# What does this sulfurtransferase surface ask of a binder?

The target is the sulfurtransferase TusD homolog from *Paraphotobacterium marinum*. The binder is a 65-residue miniprotein.

Target sequence: MLIVKYLLIINKASYNSQRIISSLLFAEALLKKDHIIDKVFFYADATTIANKNIYYSSDETNFLEKWVKLSKNYKFELHLCHTAASKRGIVESNTDYLDTNFILSGLSVMSESLLMVDRVVQF

Starting binder sequence: MKKDRYRIFVVDDDPDDPEADVESLAGQFVAQAASTDDPEERKLIRKELLDILREFMKNVRKLLN

Computed backbone of the complex, before any changes:
């Protein structure tokens, strides 16, 4: 059977879009079918996913936890657009704010992944 | 197997709705399969994409129910 390598790109924040839910459910479907996620790249408002100070009530989905769990279980990296994250106050120097499971990256990381994967899905 | 095909799929549906997102990808996946000239390769790609879409829809329906 065909095993396909994907890059996932996410540009919507959890607080203003259902698109992040779709991205998680799609990623789970890929992994269930034994496909490979090369990286997940968050840009624009989606970079706020990495803010570990976001309050989640008991009845809300904690998207940070969900993505980190998938990343660890299936061994792929979570990348943030450095510029977009910085504009939203998410920087490496503020360890109280940035969850360390996320990597601040430039566009060259995304460009390299684009050359190595079979498909790209942007949410 | 052709290894040089790169495809970008963009989910940008308005309304912002997980079922609409499945349908958006389904349409794009059909186009991907149709763009493959080799009949054997087309069969494999179609099967792979349908398996993913079925699982994705299952996950969406599970969340909504």
């Amino acid at each position: 059977m065909l095993i396909v390598k994907y890059l996932l790109i996410i540009n919507k924040a959890s607080y203003n879009s259902q698109r992040i839910i779709s991205s998680l459910l799609f990623a789970e479907a890929l992994l269930k079918k034994d496909h490979i996620i090369d990286k997940v790249f968050f840009y624009a408002d989606a970079t706020t996913i990495a803010n570990k100070n976001i309050y989640y009530s008991s009845d809300e989905t904690n998207f940070l936890e969900k993505w980190v769990k998938l990343s660890k279980n299936y061994k792929f990296e979570l990348h943030l657009c450095h510029t977009a994250a910085s504009k939203r106050g998410i920087v490496e120097s503020n360890t109280d704010y940035l969850d360390t499971n996320f990597i601040l990256s430039g566009l060259s990381v995304m460009s390299e992944s684009l050359l190595m994967v079979d498909r790209v899905v942007q949410f | 197997m052709k290894k040089d095909r790169y495809r970008i799929f963009v989910v940008d549906d308005d309304p912002d709705d997980p079922e609409a997102d499945v349908e958006s990808l389904a349409g794009q996946f059909v186009a991907q399969a149709a763009s493959t000239d080799d009949p054997e390769e087309r069969k494999l790609i179609r099967k792979e994409l349908l398996d993913i879409l079925r699982e994705f829809m299952k996950n969406v329906r599970k969340l909504l129910n």

How does the starting design sit? Its first strand runs along the target's strand at R119 to Q122, where the binder's R7, F9 and V11 form backbone-to-backbone hydrogen bonds. Its acidic loop meets the target's R19, with D16 forming a salt bridge there. Its two helices cover a greasy patch around the target's L25 and F26, using L25, F29, I52, F56 and L63. At one edge, the binder's E48 pairs with the target's R119; at another, its E55 pairs with K32.

Are these facts measured? No: structures and outcomes alike are computed, each effect coming from a comparison of how a structure prediction model rates the interfaces. Whether any of these designs really binds is unknown.

## 1. D51E and L63Y

Both changes are on the binder's second helix. D51 only grazes the target's K33, while L63 rests against L25. Does the D51E, L63Y mutant bind the target more tightly than the incumbent, here the starting design?

Yes, more tightly, by prediction, and it becomes the incumbent. E51 still just grazes K33, but Y63 reaches I21 as well as L25. The larger aromatic side chain probably covers more greasy surface, though the two changes are not separated. The gain comes even though D16 loses its salt bridge with R19.

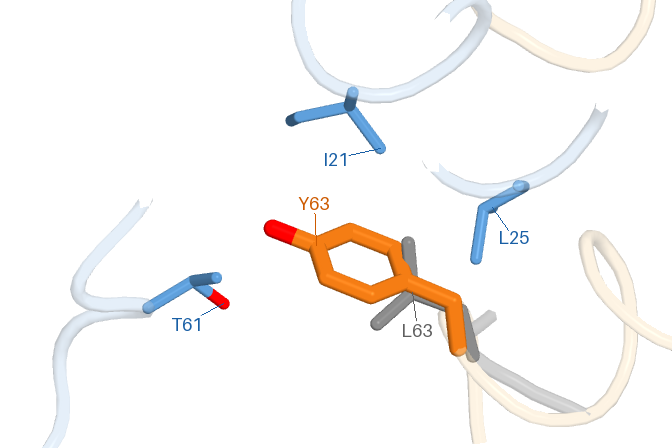
Close-up of L63Y, with the old side chain in gray, the new one in orange and the target's I21, L25 and T61 in blue. In every panel, a dashed line is a polar contact in that particular model; only those that persist from model to model count as bonds in the text.

## 2. T36V and I52V

T36 sits in a binder loop with no steady contact to the target. I52, on the second helix, nestles against the target's F26, L30 and H35. Is this mutant better than, worse than or the same as the incumbent for binding the target?

Worse, and by a large predicted margin, so the incumbent stays. V52 keeps F26 and L30 and meets A29, but loses H35. Valine is smaller than isoleucine and may fill this spot less well. That alone hardly explains so large a drop; D16 also loses its contacts with S17.

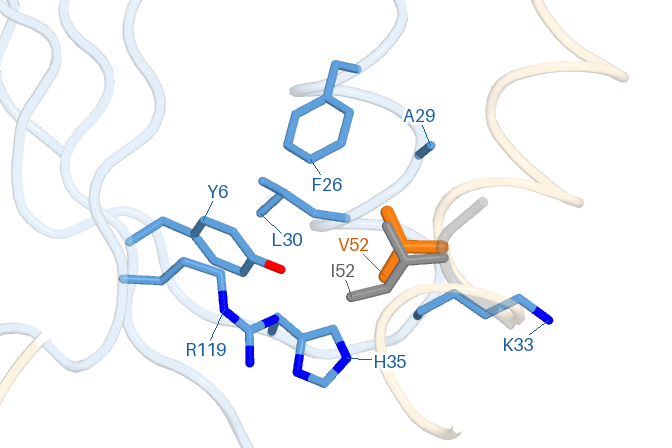
Close-up of I52V, with the target's Y6, F26, A29, L30, K33, H35 and R119.

## 3. D16T, D21S and F56L

The loop residue D16 hydrogen-bonds to the target's S17 and to the backbone of Q18 and R19. D21, on the first helix, has a salt bridge with R19 and a hydrogen bond to S22. F56, on the second, lies against S22, L25 and F26. Any binding benefit from the three changes together?

None; the mutant is predicted to be a serious liability, and the incumbent stays. The model does not place this interface reliably, so the new contacts cannot be read. Two negative charges near R19 are gone, along with an aromatic ring, which may be why, but no single change can be blamed.

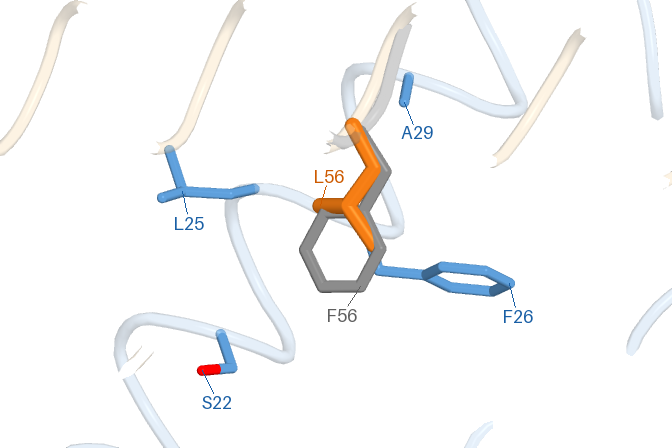
Close-up of F56L, with the target's S22, L25, F26 and A29.

## 4. V11S, E51Y and N59L

V11 touches the target's F123 and shares backbone hydrogen bonds with R19 and Q122. E51 grazes K33. N59 lies on L25 and hydrogen-bonds to its backbone. Does this mutant's set of changes hurt the binder's binding?

Yes, it is predicted to hurt binding badly, and the incumbent stays. L59 gives up the hydrogen bond but spreads over L25, E28 and A29, and Y51 still only grazes K33. S11 keeps its bond to R19 but loses F123 and Q122. Serine's smaller side chain may leave F123 uncovered, though the bundle doesn't prove that V11S is at fault.

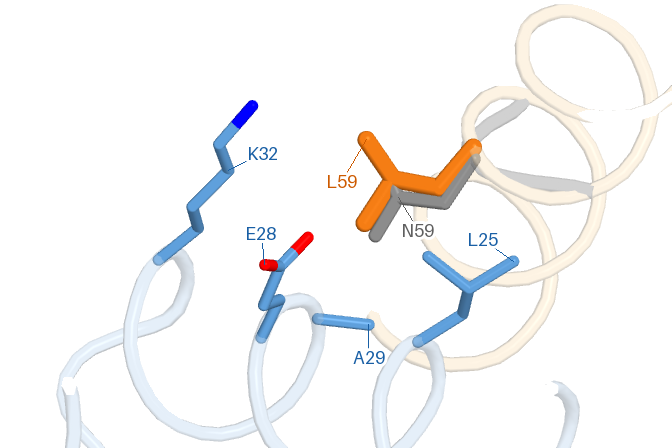
Close-up of N59L, with the target's L25, E28, A29 and K32.

## 5. I8F, P18L and L49H

I8, on the binder's strand, covers the target's V120. P18, at the start of the first helix, touches Q18, and L49, on the second, touches R119. Does the mutant bind the target more tightly than the incumbent does?

No, about as tightly, by prediction, so the incumbent stays. F8 still covers V120. L18 adds I21 and S22 to Q18, while H49 makes only slight contact with R119. Leucine's extra greasy reach may be offset by losses elsewhere, such as F29 leaving F26.

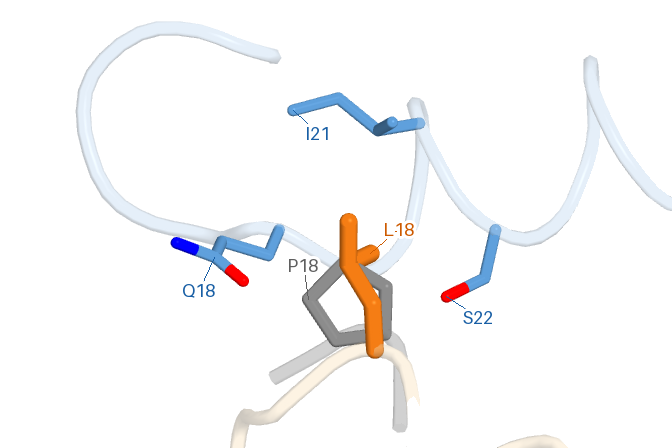
Close-up of P18L, with the target's Q18, I21 and S22.

## 6. D13S, D17S and V30A

D13, in the binder's loop, bonds to the target's R19 through its backbone. Its neighbor D17 skims Q18, and V30, on the first helix, has no steady target contact. Can you say whether this mutant is better than, worse than or the same as the incumbent?

Better, by prediction, and it becomes the incumbent. S13 keeps the backbone bond and adds a side-chain hydrogen bond to R19. S17 skims Q18 and S22, and A30 still touches nothing steadily. D16 regains its salt bridge with R19. A small polar serine seems to suit position 13, but the gain belongs to the three changes together.

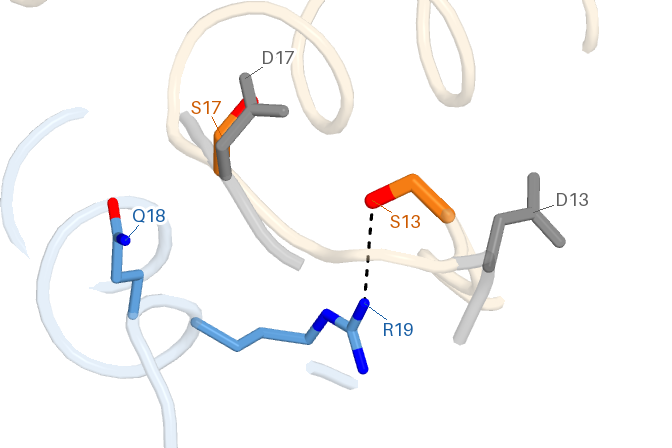
Close-up of D13S and D17S, with the target's Q18 and R19.

## 7. R7E, E51P and I52R

R7 pairs backbone to backbone with the target's V120. E51 grazes K33, and I52 sits against F26, L30 and H35. Any binding benefit from this mutant?

None; it is predicted to be a severe liability, and the incumbent stays. The modelled interface is too uncertain to show what the new residues touch. Placing a charged arginine where isoleucine meets greasy residues is a likely problem, but proline also tends to disrupt helices, and the trial cannot separate them.

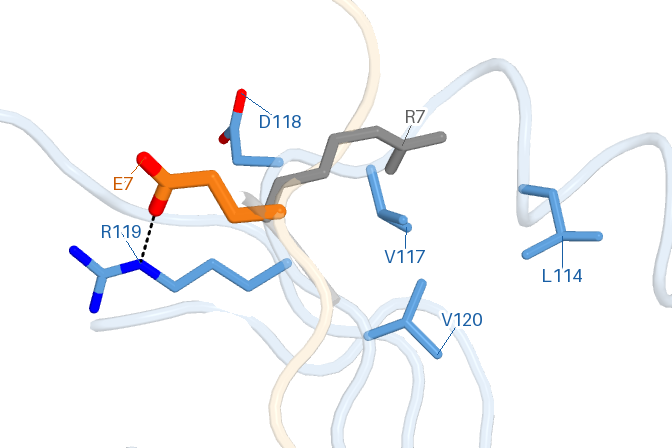
Close-up of R7E, with the target's L114, V117, D118, R119 and V120.

## 8. I8M, D16Y and F29L

I8 covers the target's V120. D16 holds R19 by a salt bridge and hydrogen-bonds to S17 and the backbone of Q18. F29, on the first helix, meets F26. Does this mutant's set of changes hurt the binder's binding?

Yes, badly, by prediction, and the incumbent stays. M8 keeps V120 and adds Q122. Y16 still lies against R19 but has lost the salt bridge and both hydrogen bonds, and L29 has no steady contact. The missing negative charge opposite R19 is a plausible cause, with F29L a possible contributor.

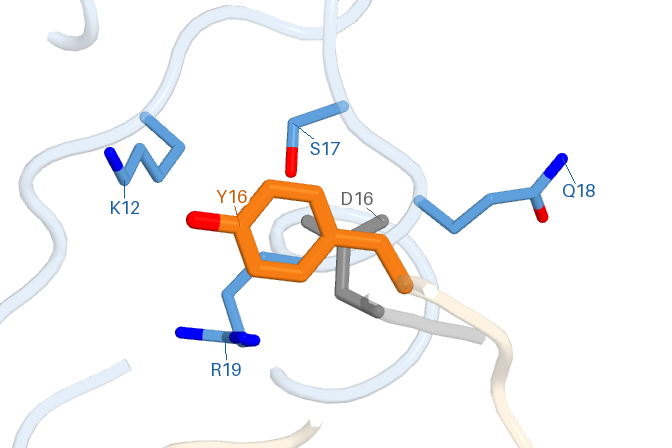
Close-up of D16Y, with the target's K12, S17, Q18 and R19.

## 9. D16H, N59R and V60K

D16 again starts with its salt bridge to the target's R19 and its hydrogen bonds to S17 and Q18. N59 and V60, on the second helix, both lie against L25, N59 with a hydrogen bond to its backbone. Does the mutant bind the target more tightly than the incumbent?

No, far less tightly, by prediction, so the incumbent stays. R59 gains a salt bridge with E28, and K60 gains a hydrogen bond to S22. H16, however, holds nothing steadily, and D21 loses its salt bridge with R19. The new polar contacts apparently do not make up for the weakened acidic grip on R19.

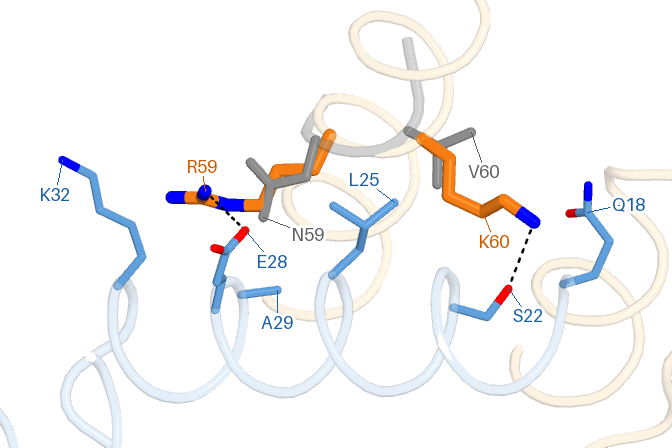
Close-up of N59R and V60K, with the target's Q18, S22, L25, E28, A29 and K32.

## 10. I45M, L49H and N59L

All three changes are on the second helix. I45 brushes the target's L2 and R119, L49 touches R119, and N59 lies on L25 with a hydrogen bond to its backbone. Is this mutant better than, worse than or the same as the incumbent?

Better, by prediction, and it becomes the incumbent. M45 and H49 each make only slight contact with R119. L59 trades its hydrogen bond for a wider footprint on L25, E28 and A29. Greasy leucine probably suits L25 and A29 better than polar asparagine does. Y63 also gains a hydrogen bond to T61, and E55 a salt bridge with K32.

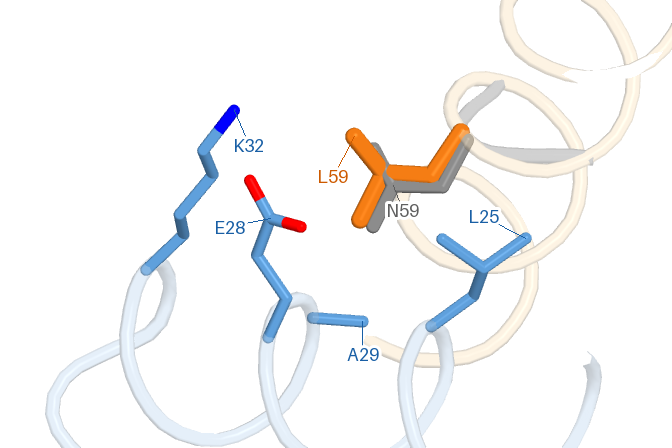
Close-up of N59L, with the target's L25, E28, A29 and K32.

## 11. D4L, I8F and V10T

D4, near the binder's start, has no steady target contact. I8 covers the target's V120, and V10 brushes Q122. Any binding benefit from this mutant?

No benefit and no harm, by prediction, so the incumbent stays. L4 remains out of contact, F8 covers V120 and reaches Q122, and T10 brushes Q122 as before. Phenylalanine is greasy like isoleucine, which may be why V120 accepts either.

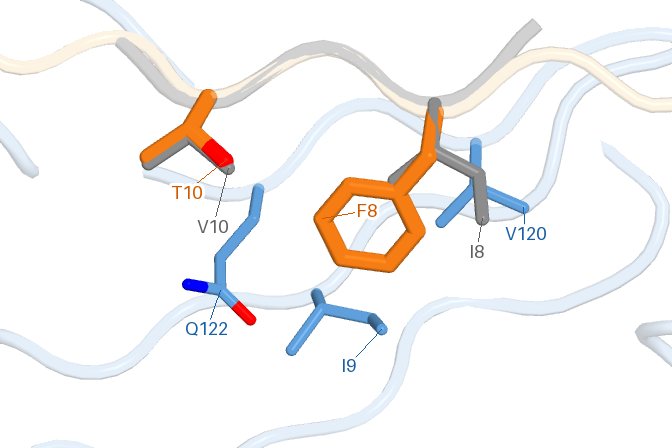
Close-up of I8F and V10T, with the target's I9, V120 and Q122.

## 12. F9E, S13D and F56M

F9 lies over the target's R119 and V121, with backbone pairing to V120 and Q122. S13 hydrogen-bonds to R19 through both backbone and side chain. F56 covers S22, L25 and F26. Do these changes hurt the binder's binding?

Yes, severely, by prediction, and the incumbent stays. E9 touches only Q122 and loses its backbone pairing, D13 has no steady contact, and M56 drops L25. Two aromatic rings are lost, and with them probably much of the greasy cover, but the shares of blame are unknown.

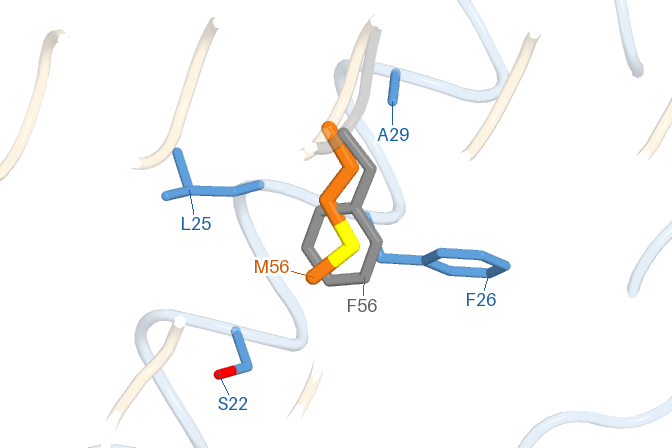
Close-up of F56M, with the target's S22, L25, F26 and A29.

## 13. V10S, F29M and R61L

V10 brushes the target's Q122. F29 now makes only light contact with Y6, F26 and R119. R61, on the second helix, has no steady contact. Does the mutant bind the target more tightly than the incumbent does?

No, less tightly, by prediction, so the incumbent stays. S10 still brushes Q122, L61 touches nothing steadily, and M29 keeps only a light touch on Y6. Y63 also loses its hydrogen bond to T61. These small shifts explain the result only in part.

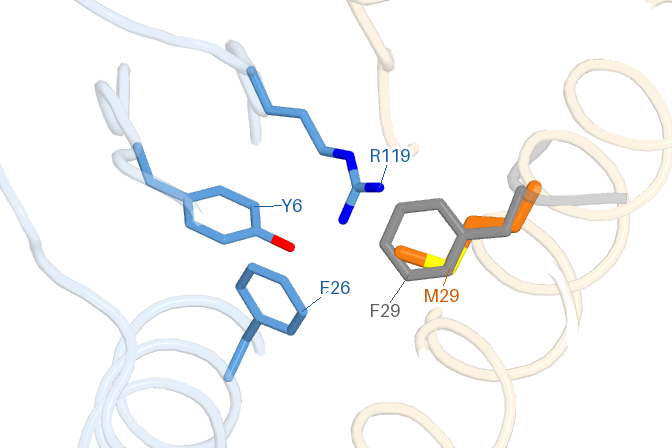
Close-up of F29M, with the target's Y6, F26 and R119.

## 14. E48W and L59Y

E48, on the second helix, has a salt bridge with the target's R119 and touches L2 and H35. L59 spreads over L25, E28 and A29. Is this mutant better than, worse than or the same as the incumbent?

Far worse, by prediction, so the incumbent stays. Y59 keeps all three contacts and adds K32, but W48 touches only L2. Uncharged tryptophan cannot replace the salt bridge with R119, the likelier source of the loss.

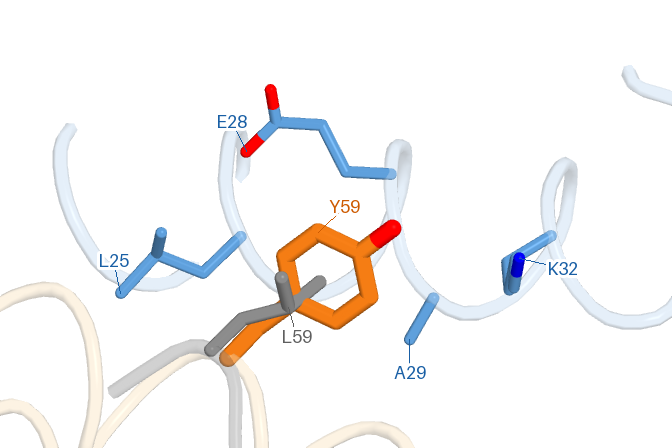
Close-up of L59Y, with the target's L25, E28, A29 and K32.

## 15. F9M, V11A and E48D

F9 covers the target's R119 and V121 and pairs with V120 and Q122 through its backbone. V11 touches R19 and F123 and pairs with Q122. E48 holds R119 by a salt bridge. Any binding benefit from this mutant?

None; it is a predicted liability, and the incumbent stays. D48 keeps the salt bridge and adds a hydrogen bond to H35. M9 just grazes Q122, while A11 bonds to R19 but loses F123 and Q122. The trouble therefore seems likelier along the strand, where both replacements cover less.

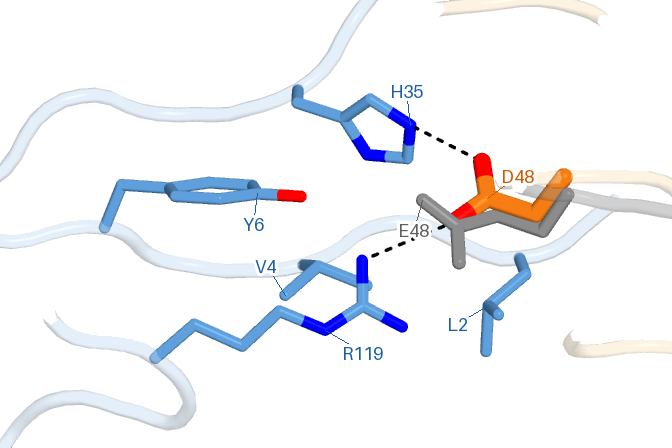
Close-up of E48D, with the target's L2, V4, Y6, H35 and R119.

## 16. D16V, Q32N and F56I

D16 has its salt bridge with the target's R19 and a hydrogen bond to S17. Q32, on the first helix, brushes R119, and F56 covers S22, L25 and F26. Do these changes hurt the binder's binding?

Yes, badly, by prediction, and the incumbent stays. V16 still touches Q18 and R19 but carries no charge, N32 loses its light contact, and I56 meets F26 and A29 but not S22 or L25. The lost charge and the lost ring are both plausible causes.

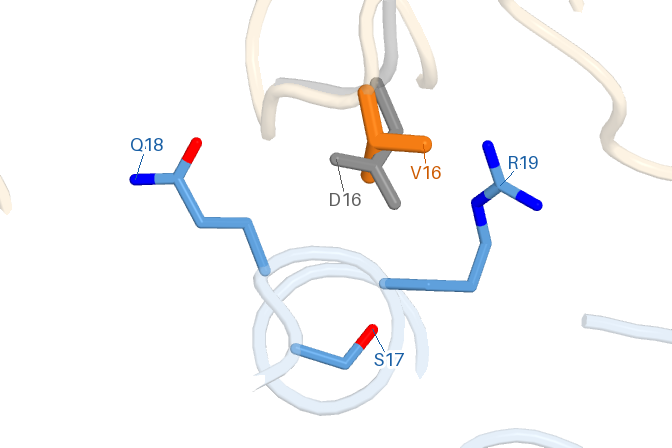
Close-up of D16V, with the target's S17, Q18 and R19.

## 17. V10T and K47R

V10 brushes the target's Q122, and K47, on the second helix, has no steady target contact. Does the mutant bind the target more tightly than the incumbent?

No, about as tightly, by prediction, so the incumbent stays. T10 brushes Q122 just as V10 does, and R47 remains out of contact. With so little contact at either position, there is probably little to gain or lose.

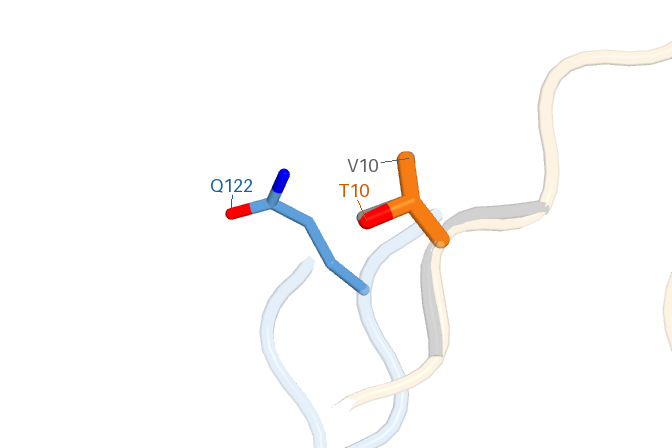
Close-up of V10T, with the target's Q122.

## Which design comes out on top?

The best is the mutant from trial 10, which also carries the changes from trials 1 and 6. It is predicted to bind far better than the starting design.

Final binder sequence: MKKDRYRIFVVDSDPDSPEADVESLAGQFAAQAASTDDPEERKLMRKEHLEILREFMKLVRKYLN

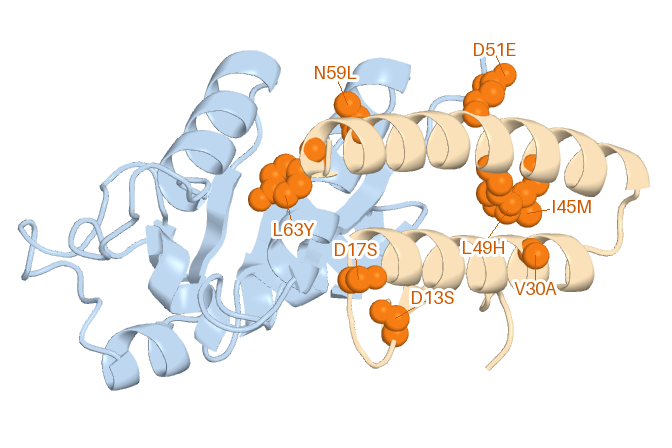
The whole final complex, with the target in pale blue, the binder in pale orange and the side chains that differ from the start as orange spheres.

## What does this target want from a binder?

Where should the negative charge go? The predictions favor an acid at binder position 16, facing the target's R19. Threonine, tyrosine, histidine and valine there all belong to mutants that fare far worse, though always alongside other changes. D21 supports the same arginine, and a small serine at 13 appears in a winning mutant. At 48, glutamate pairs with R119; aspartate keeps that pairing, while tryptophan loses it.

Where should the greasy side chains go? Position 56 appears to want phenylalanine against L25 and F26, since leucine, methionine and isoleucine all appear in much weaker mutants. Position 52 favors isoleucine: even valine accompanies a large loss, and its only partner change has no target contact. Leucine at 59 and tyrosine at 63 appear in winning mutants and widen the cover over L25 and its neighbors, although leucine at 59 also appears in a losing one.

What holds the strand? The predictions favor phenylalanine at 9 and valine at 11, beside V121 and F123, with backbone pairing to V120 and Q122 intact. Position 8 accepts isoleucine or phenylalanine, and position 10 tolerates threonine.

What is best avoided? Removing the acid opposite R19, trimming or charging the greasy core, and disturbing the strand pairing. Most of these lessons come from changes made together, so they are predicted preferences, best tested one change at a time.